Interviewer: The target is a putative acetyltransferase from Actinomycetes, possibly just one domain of it.

Target sequence: MSDDVVLRAARIDDFPAIVEVWRSSVDATYGFVSPEDLLEIERELIPAFLPGLDLTVASVDGRLVGFAGTAGARLAMMFVHDDFRGKGVGTQLLSRVLSDGVTELEVNEDNPDSVEFYRARGFEVVGRSAVDDAGRPYPMLQMRRSDADSGHASPSGL

Starting minibinder sequence: MKEEWIDILYELYQAIKPLLKKGNPEAHDYFEELYELYLKVKEADEDEFEEIKKELEELSKRVLEFVKKN

Co-folded model of the target and the binder:
């Protein structure tokens, strides 16, 4: 069967599956974050982080496997289930939020694969914070995409 | 029926979402109430429906009044 990615806005009943996607992704890629901090972030996803975002979910064969959360022009969160990495899910989520007007994001400095993913798609580093939004010692890079019309860079693996 | 109630909860969530985006702490308290009620609806059997309907009506009134004030 073809693995067509379907995008839609999240509903309140998607939130448990969104948390599962987040957990799968960070377990695979966020080894630099302590287990205790990951548990705290997980507990805050539904009550504190997700409700205030414009959330887009990605499904394959009816299974939610990715999501992106935006706040205005900022991409606040984007995660893909570990089993579905490298299959274009992140690219399709990013393309959708770019078409909705996203121009900036933050990404952990210690996640170089994500930094390179965004750089390949027209984002450049414009700033750095030594801590994350909660003040934890996980440095963040601020990245900005200057112009969607000038994005002729060759995207990787799309 | 449960689908109708979930749709109402979703609409209430959408109504408070602008205040959630601004970090309004009362909006976050209401979201927690909405989410708790969603979980009750999800797990409810028919002998709980009257109680849940009352809770939804009361929460809807409070949320809509809150949104009008803000």
């Amino acid at each position: 069967m073809s693995d067509d990615v379907v995008l839609r806005a999240a509903r309140i009943d998607d939130f448990p599956a969104i948390v599962e996607v987040w957990r799968s992704s960070v377990d695979a890629t966020y080894g630099f974050v302590s287990p205790e901090d990951l548990l705290e972030i997980e507990r805050e996803l539904i009550p504190a982080f997700l409700p205030g975002l414009d959330l887009t979910v990605a499904s394959v064969d009816g299974r939610l496997v990715g999501f992106a959360g935006t706040a205005g022009a900022r991409l606040a969160m984007m995660f893909v289930h570990d089993d579905f990495r490298g299959k274009g899910v992140g690219t399709q989520l990013l393309s959708r939020v770019l078409s909705d007007g996203v121009t900036e994001l933050e990404v952990n400095e210690d996640n170089p694969d994500s930094v390179e993913f965004y750089r390949a798609r027209g984002f450049e580093v414009v700033g750095r914070s030594a801590v994350d939004d909660a003040g934890r010692p996980y440095p963040m890079l601020q990245m900005r995409r200057s112009d969607a019309d000038s994005g002729h860079a060759s995207p990787s693996g799309l | 029926m449960k689908e109708e109630w979930i749709d109402i909860l979703y609409e209430l969530y959408q109504a408070i979402k602008p205040l959630l985006k601004k970090g309004n702490p009362e909006a976050h308290d209401y979201f927690e109430e909405l989410y708790e009620l969603y979980l009750k609806v999800k797990e409810a059997d028919e002998d709980e429906f009257e109680e849940i309907k009352k809770e939804l009506e009361e929460l809807s009134k409070r949320v809509l009044e809150f949104v009008k004030k803000n």

Designer: All structures and binding outcomes here are computed by a model, and none is measured.

Interviewer: What does the binder mutation E32F do?

Designer: Predicted affinity decreases, so we keep the starting sequence as the working design. E32, on the binder's second helix, only grazes target P47. With phenylalanine there, the model cannot place the binder reliably. A rigid ring may fit poorly, but there are no dependable contacts to confirm that.

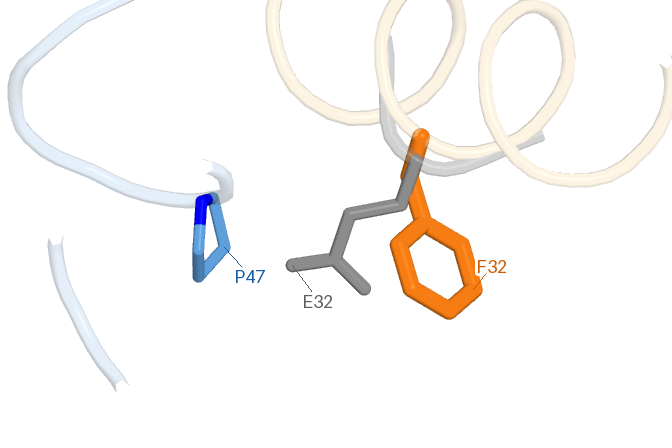
E32F beside target P47, with the old side chain in gray, the new one in orange and target residues in blue. Here and below, any dashes link polar atoms that lie close in one sampled model; the text counts only contacts that most of the models share.

Interviewer: How about Y13I/Y35T?

Designer: Predicted affinity decreases sharply, and the pair is dropped. Y13, on the binder's first helix, lies against target F15 and P51 and hydrogen bonds to the P51 backbone. Binder Y35, on the second helix, covers target I12 and I46. The candidate has no trustworthy bound structure. Smaller side chains probably leave this hydrophobic patch poorly covered, though I can't divide the blame between them.

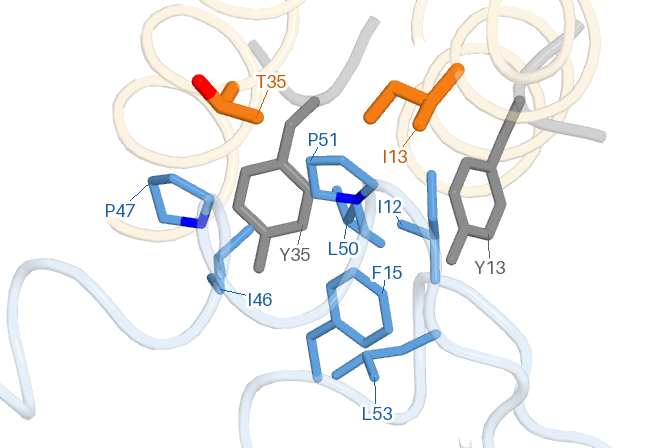
Y13I/Y35T, with target residues including I12, F15, I46 and P51.

Interviewer: And K17M/K21R, on the first helix?

Designer: This pair decreases predicted affinity and is not kept. Both binder lysines form salt bridges with target D54. K17 also hydrogen bonds to the target's L53 backbone, and K21 rests against its G52. Methionine removes a charge, while arginine keeps one in a different shape. The binder's placement becomes uncertain, and either mutation could be responsible.

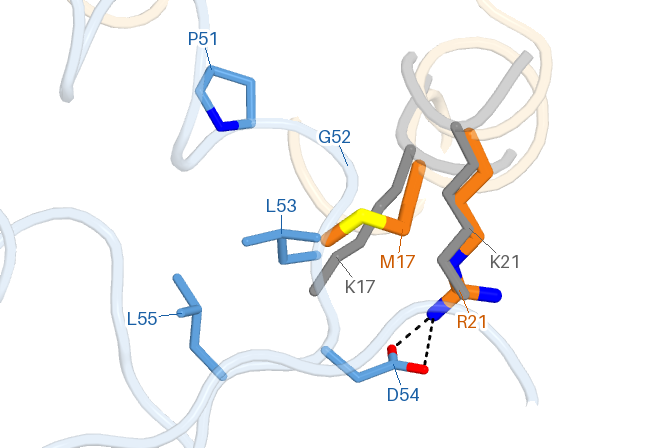
K17M/K21R near target G52, L53 and D54.

Interviewer: What happens with L20E?

Designer: There is a large decrease in predicted affinity, so leucine stays. Binder L20, on the first helix, sits against target P51, and with glutamate no convincing complex emerges. Proline's ring offers a nonpolar surface, and I infer that a carboxylate there would give up water with nothing to compensate.

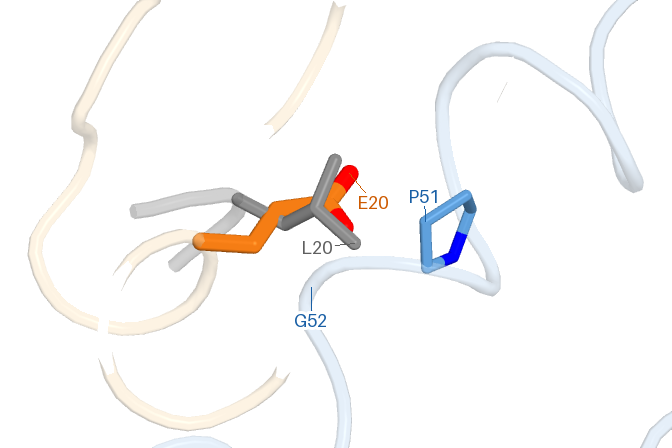
L20E next to target P51 and G52.

Interviewer: What about E32R?

Designer: Predicted affinity is essentially unchanged, and we keep glutamate. Its faint contact with target P47 gives way to an arginine with no consistent partner. Since reversing the charge matters so little, charge is probably not what this position contributes.

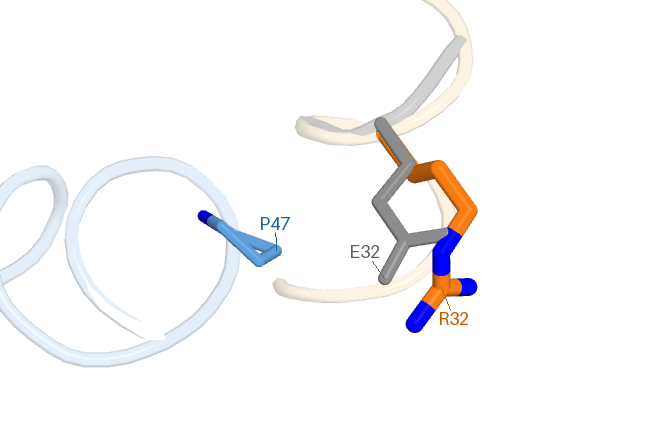
E32R with target P47.

Interviewer: How does I6V/E32M fare?

Designer: Predicted affinity increases, and this candidate becomes the working design. On the binder's first helix, I6 only brushes target R11, whereas V6 settles against target D13. Binder M32 makes real contact with target P47. A flexible, nonpolar chain may suit that proline better than a charged group or a stiff ring, but the gain belongs to the pair.

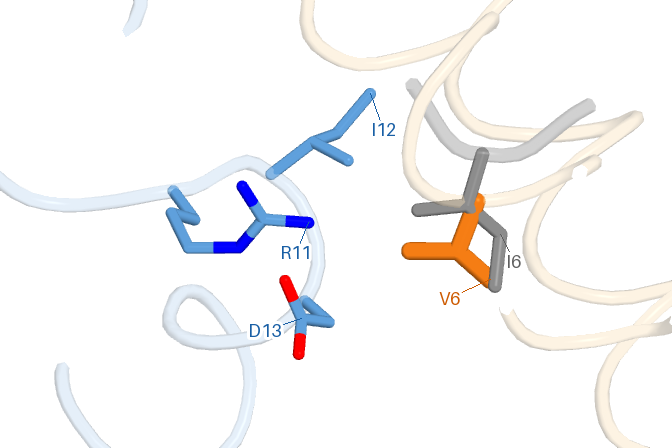
I6V near target R11, I12 and D13.

Interviewer: Building on that, what does K17Q/F31D give?

Designer: A steep decrease in predicted affinity, so we discard it. Binder F31, on the second helix, nestles among target F15, I46 and P51, while binder K17 reaches target L53 and D54. The candidate cannot be positioned with any certainty. Putting aspartate into a hydrophobic cluster is the likelier problem chemically, although glutamine also gives up the salt bridge.

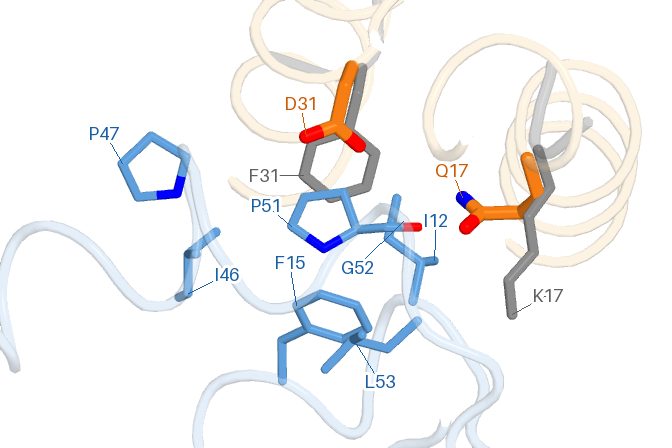
K17Q/F31D laid onto the earlier design's pose, with target residues including F15, I46, P51 and L53.

Interviewer: And K21P/F31M?

Designer: Predicted affinity decreases greatly, leaving the working design as it is. The model finds no dependable binding arrangement. Proline removes binder K21's salt bridge to target D54 and tends to disrupt helices. Methionine remains nonpolar but lacks the flat ring that binder F31 presents to target F15, I46 and P51. Either could hurt.

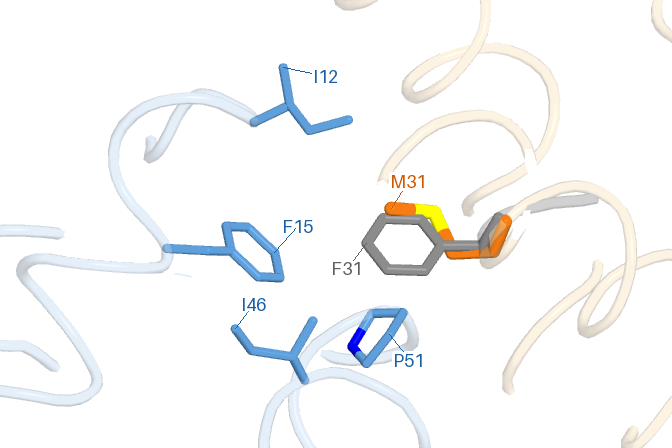
F31M laid onto the earlier design's pose, among target I12, F15, I46 and P51.

Interviewer: What comes of F31L/Y35R?

Designer: This candidate decreases predicted affinity by a wide margin and is set aside. The original binder rings, a helical turn apart, together cover target I12, F15, I46 and P51. Leucine is smaller, arginine brings charge to that nonpolar surface, and the bound structure becomes unreliable. The patch seems to favor aromatic rings, though neither position is tested alone.

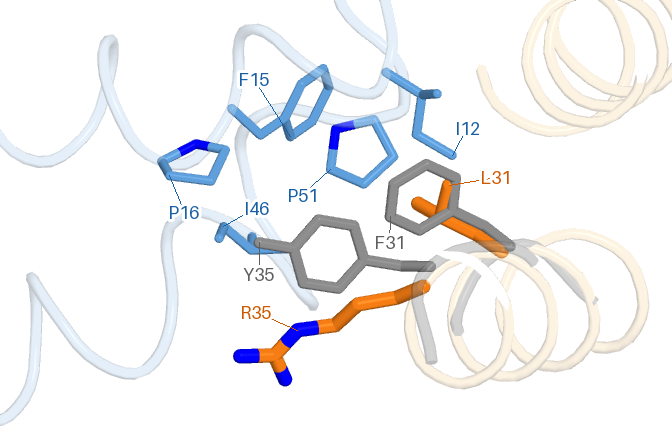
F31L/Y35R laid onto the earlier design's pose, with target I12, F15, P16, I46 and P51.

Interviewer: What is the result of H28F/E57K?

Designer: Predicted affinity increases, and both mutations join the working design. H28, on the binder's second helix, only skims target P47 and A48 at this stage, while F28 lies against target A48 and P51. Position 57, on the third helix, has no lasting target contact with either side chain. That points to phenylalanine meeting a nonpolar loop, without isolating it.

The wider interface shifts too. Binder M32 gains target I46, binder Y35 gains target F15, and binder Y38 gains target P16. Meanwhile, binder Y13 loses both its packing and its hydrogen bond with target P51, and binder K17 loses its salt bridge to target D54.

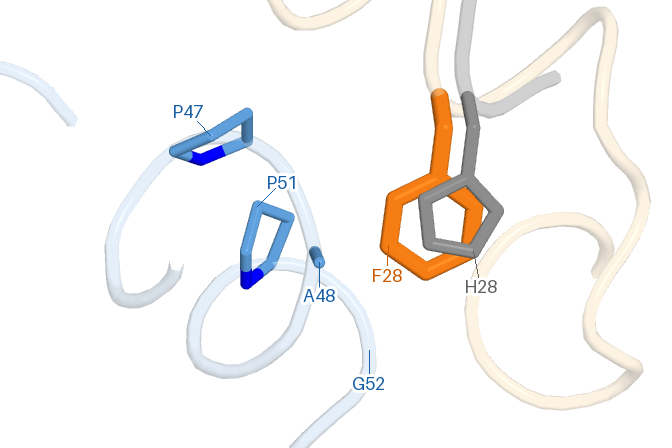
H28F beside target P47, A48, P51 and G52.

Interviewer: Does E26Q change anything?

Designer: Predicted affinity holds about level, so E26 remains. Neither glutamate nor glutamine at this spot on the binder's second helix engages the target consistently, which probably explains why removing the charge matters so little.

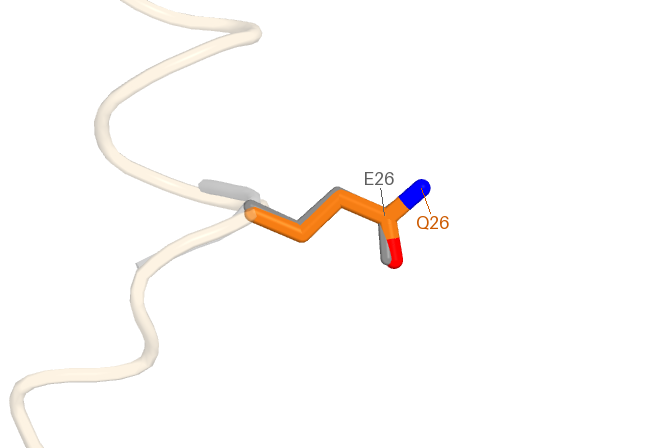
E26Q, with no target residue close enough to be drawn.

Interviewer: What about Y10N, on the first helix?

Designer: Predicted affinity increases substantially, making this the new working design. Binder Y10 leans on target R11. Asparagine keeps that contact and adds a hydrogen bond to the backbone of target I12, and binder Y13 now meets that isoleucine as well. My reading is that the short amide reaches a backbone group that the long tyrosine cannot, and may let the helix sit more snugly.

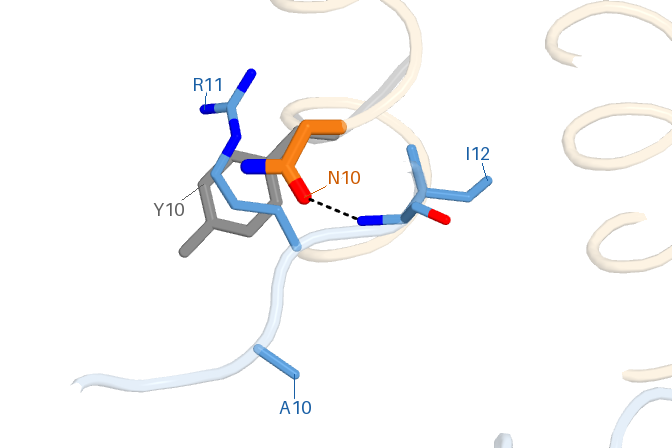
Y10N with target A10, R11 and I12.

Interviewer: And K17E?

Designer: Predicted affinity hardly moves, and we retain lysine. In the current working design, binder K17 again forms a salt bridge with target D54. Glutamate replaces that attraction with a like charge nearby, so the contacts alone would suggest a penalty. Perhaps water screens the charges and the bridge is worth little.

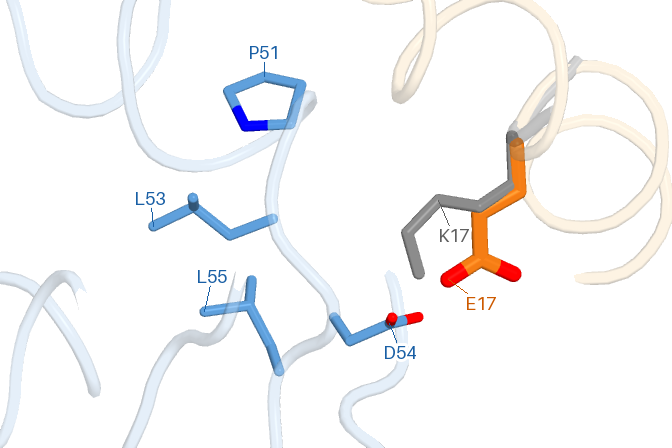
K17E near target P51, L53, D54 and L55.

Interviewer: How does E48D do?

Designer: It leaves predicted affinity about where it is and is not adopted. This shortens an acidic side chain on the binder's third helix, and neither version has a stable partner on the target.

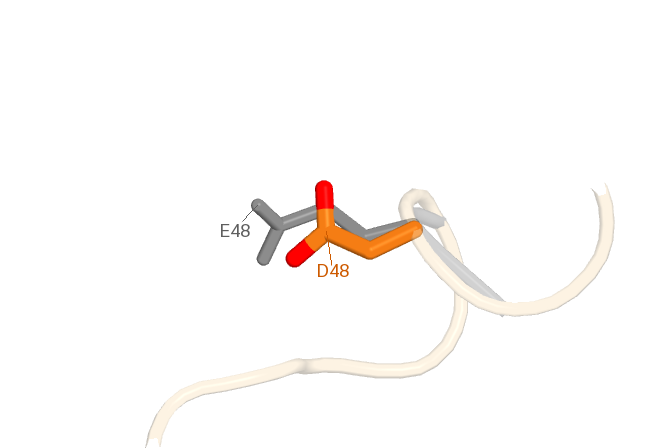
E48D, with no target residue near enough to show.

Interviewer: What follows from F28Y/L34W, both on the second helix?

Designer: Predicted affinity decreases markedly, so neither is carried forward. Binder Y28 keeps phenylalanine's contacts with target A48 and P51 and adds P47. Binder W34, like the leucine it replaces, scarcely reaches target I12. Elsewhere, binder N10 gains contact with target I12 and a hydrogen bond to target D13, but binder Y13 loses target I12 and binder Y38 loses target P16. The extra bulk may shift the helices, though these contacts don't explain so large a drop.

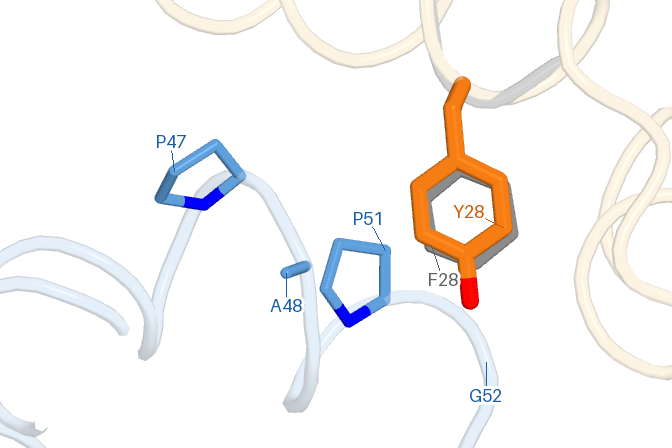
F28Y beside target P47, A48, P51 and G52.

Interviewer: And L9I/K17L, both on the first helix?

Designer: There is no appreciable change in predicted affinity, and the working design stands. Binder I9 meets target I12 more fully than leucine does, and binder F31 picks up target I46. Binder L17 gives up the salt bridge and only brushes target P51, L53 and D54. The effects may cancel or may all be small, as K17E already suggests that the bridge is dispensable.

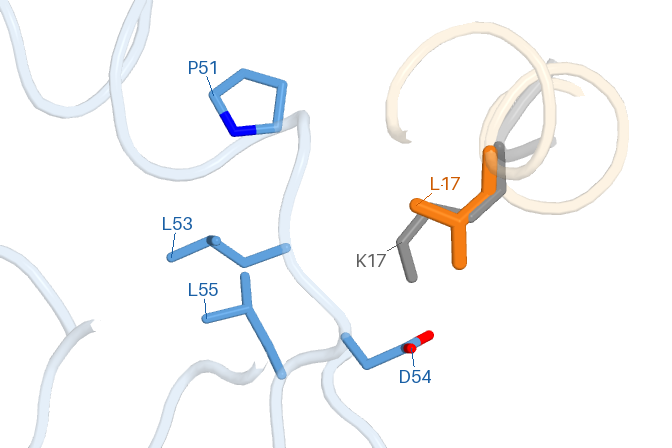
K17L with target P51, L53, D54 and L55.

Interviewer: What does D7E/Q14E do?

Designer: Predicted affinity stays much the same, so we leave both out. On the binder's first helix, E7 preserves the salt bridge that D7 makes with target R11. Binder Q14 hydrogen bonds to the backbone of target A10, whereas E14 only comes close. Apparently the acid's length is flexible, and that hydrogen bond adds little in this pairing.

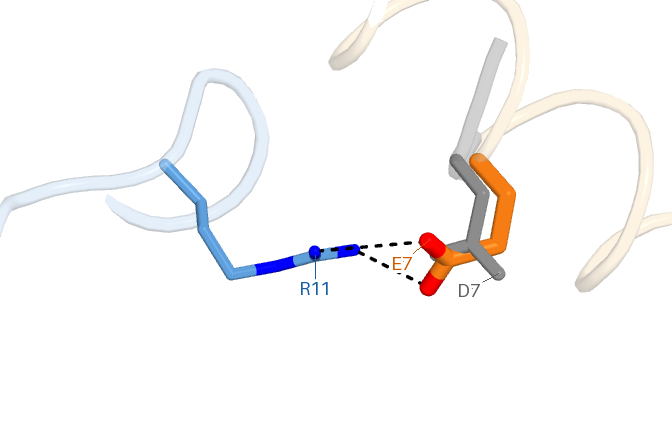
D7E next to target R11.

Interviewer: Which design comes out best overall?

Designer: The one carrying I6V/Y10N/H28F/E32M/E57K. Its predicted affinity is far higher than that of the starting design, and the model is confident about its interface.

Final sequence: MKEEWVDILNELYQAIKPLLKKGNPEAFDYFMELYELYLKVKEADEDEFEEIKKELKELSKRVLEFVKKN

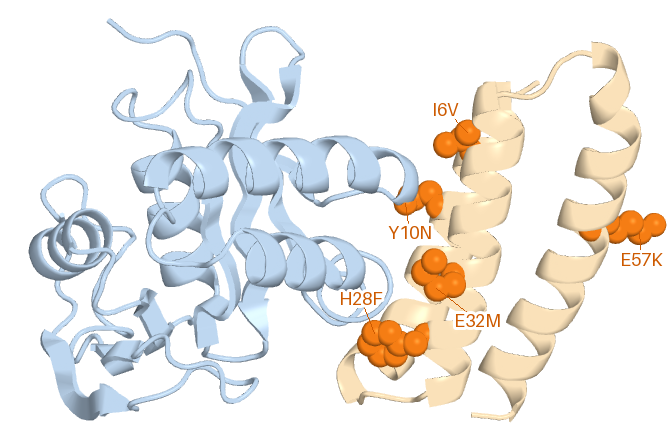
The whole final complex, with the target in pale blue, the binder in pale orange and side chains that differ from the start as orange spheres.

Interviewer: So what does this target want from a binder?

Designer: The predictions favor nonpolar coverage of the target surface formed by I12, F15, P16, I46, P47, A48 and P51. On the binder, that means aromatic rings at Y13, F31 and Y35, leucine at position 20, and Y38 reaching target D13 and P16. Phenylalanine at 28, methionine at 32 and valine at 6 are also favored, though each arrives with a second mutation. The clearest single gain is a small polar residue, binder N10, hydrogen bonding to the target's I12 backbone.

Around the edge, the predictions are compatible with either acid at binder position 7, facing target R11. Binder K17 and K21 both pair with target D54, but position 17 tolerates glutamate or leucine, while the need for lysine at 21 is unresolved. Mutations at binder positions 26 and 48, which lack target contacts, make little difference.

The predictions argue against an acid at binder position 20 and phenylalanine at 32. With less certainty about the individual mutation, they also disfavor shrinking or charging the central aromatics, putting proline at 21, and enlarging 28 and 34 together.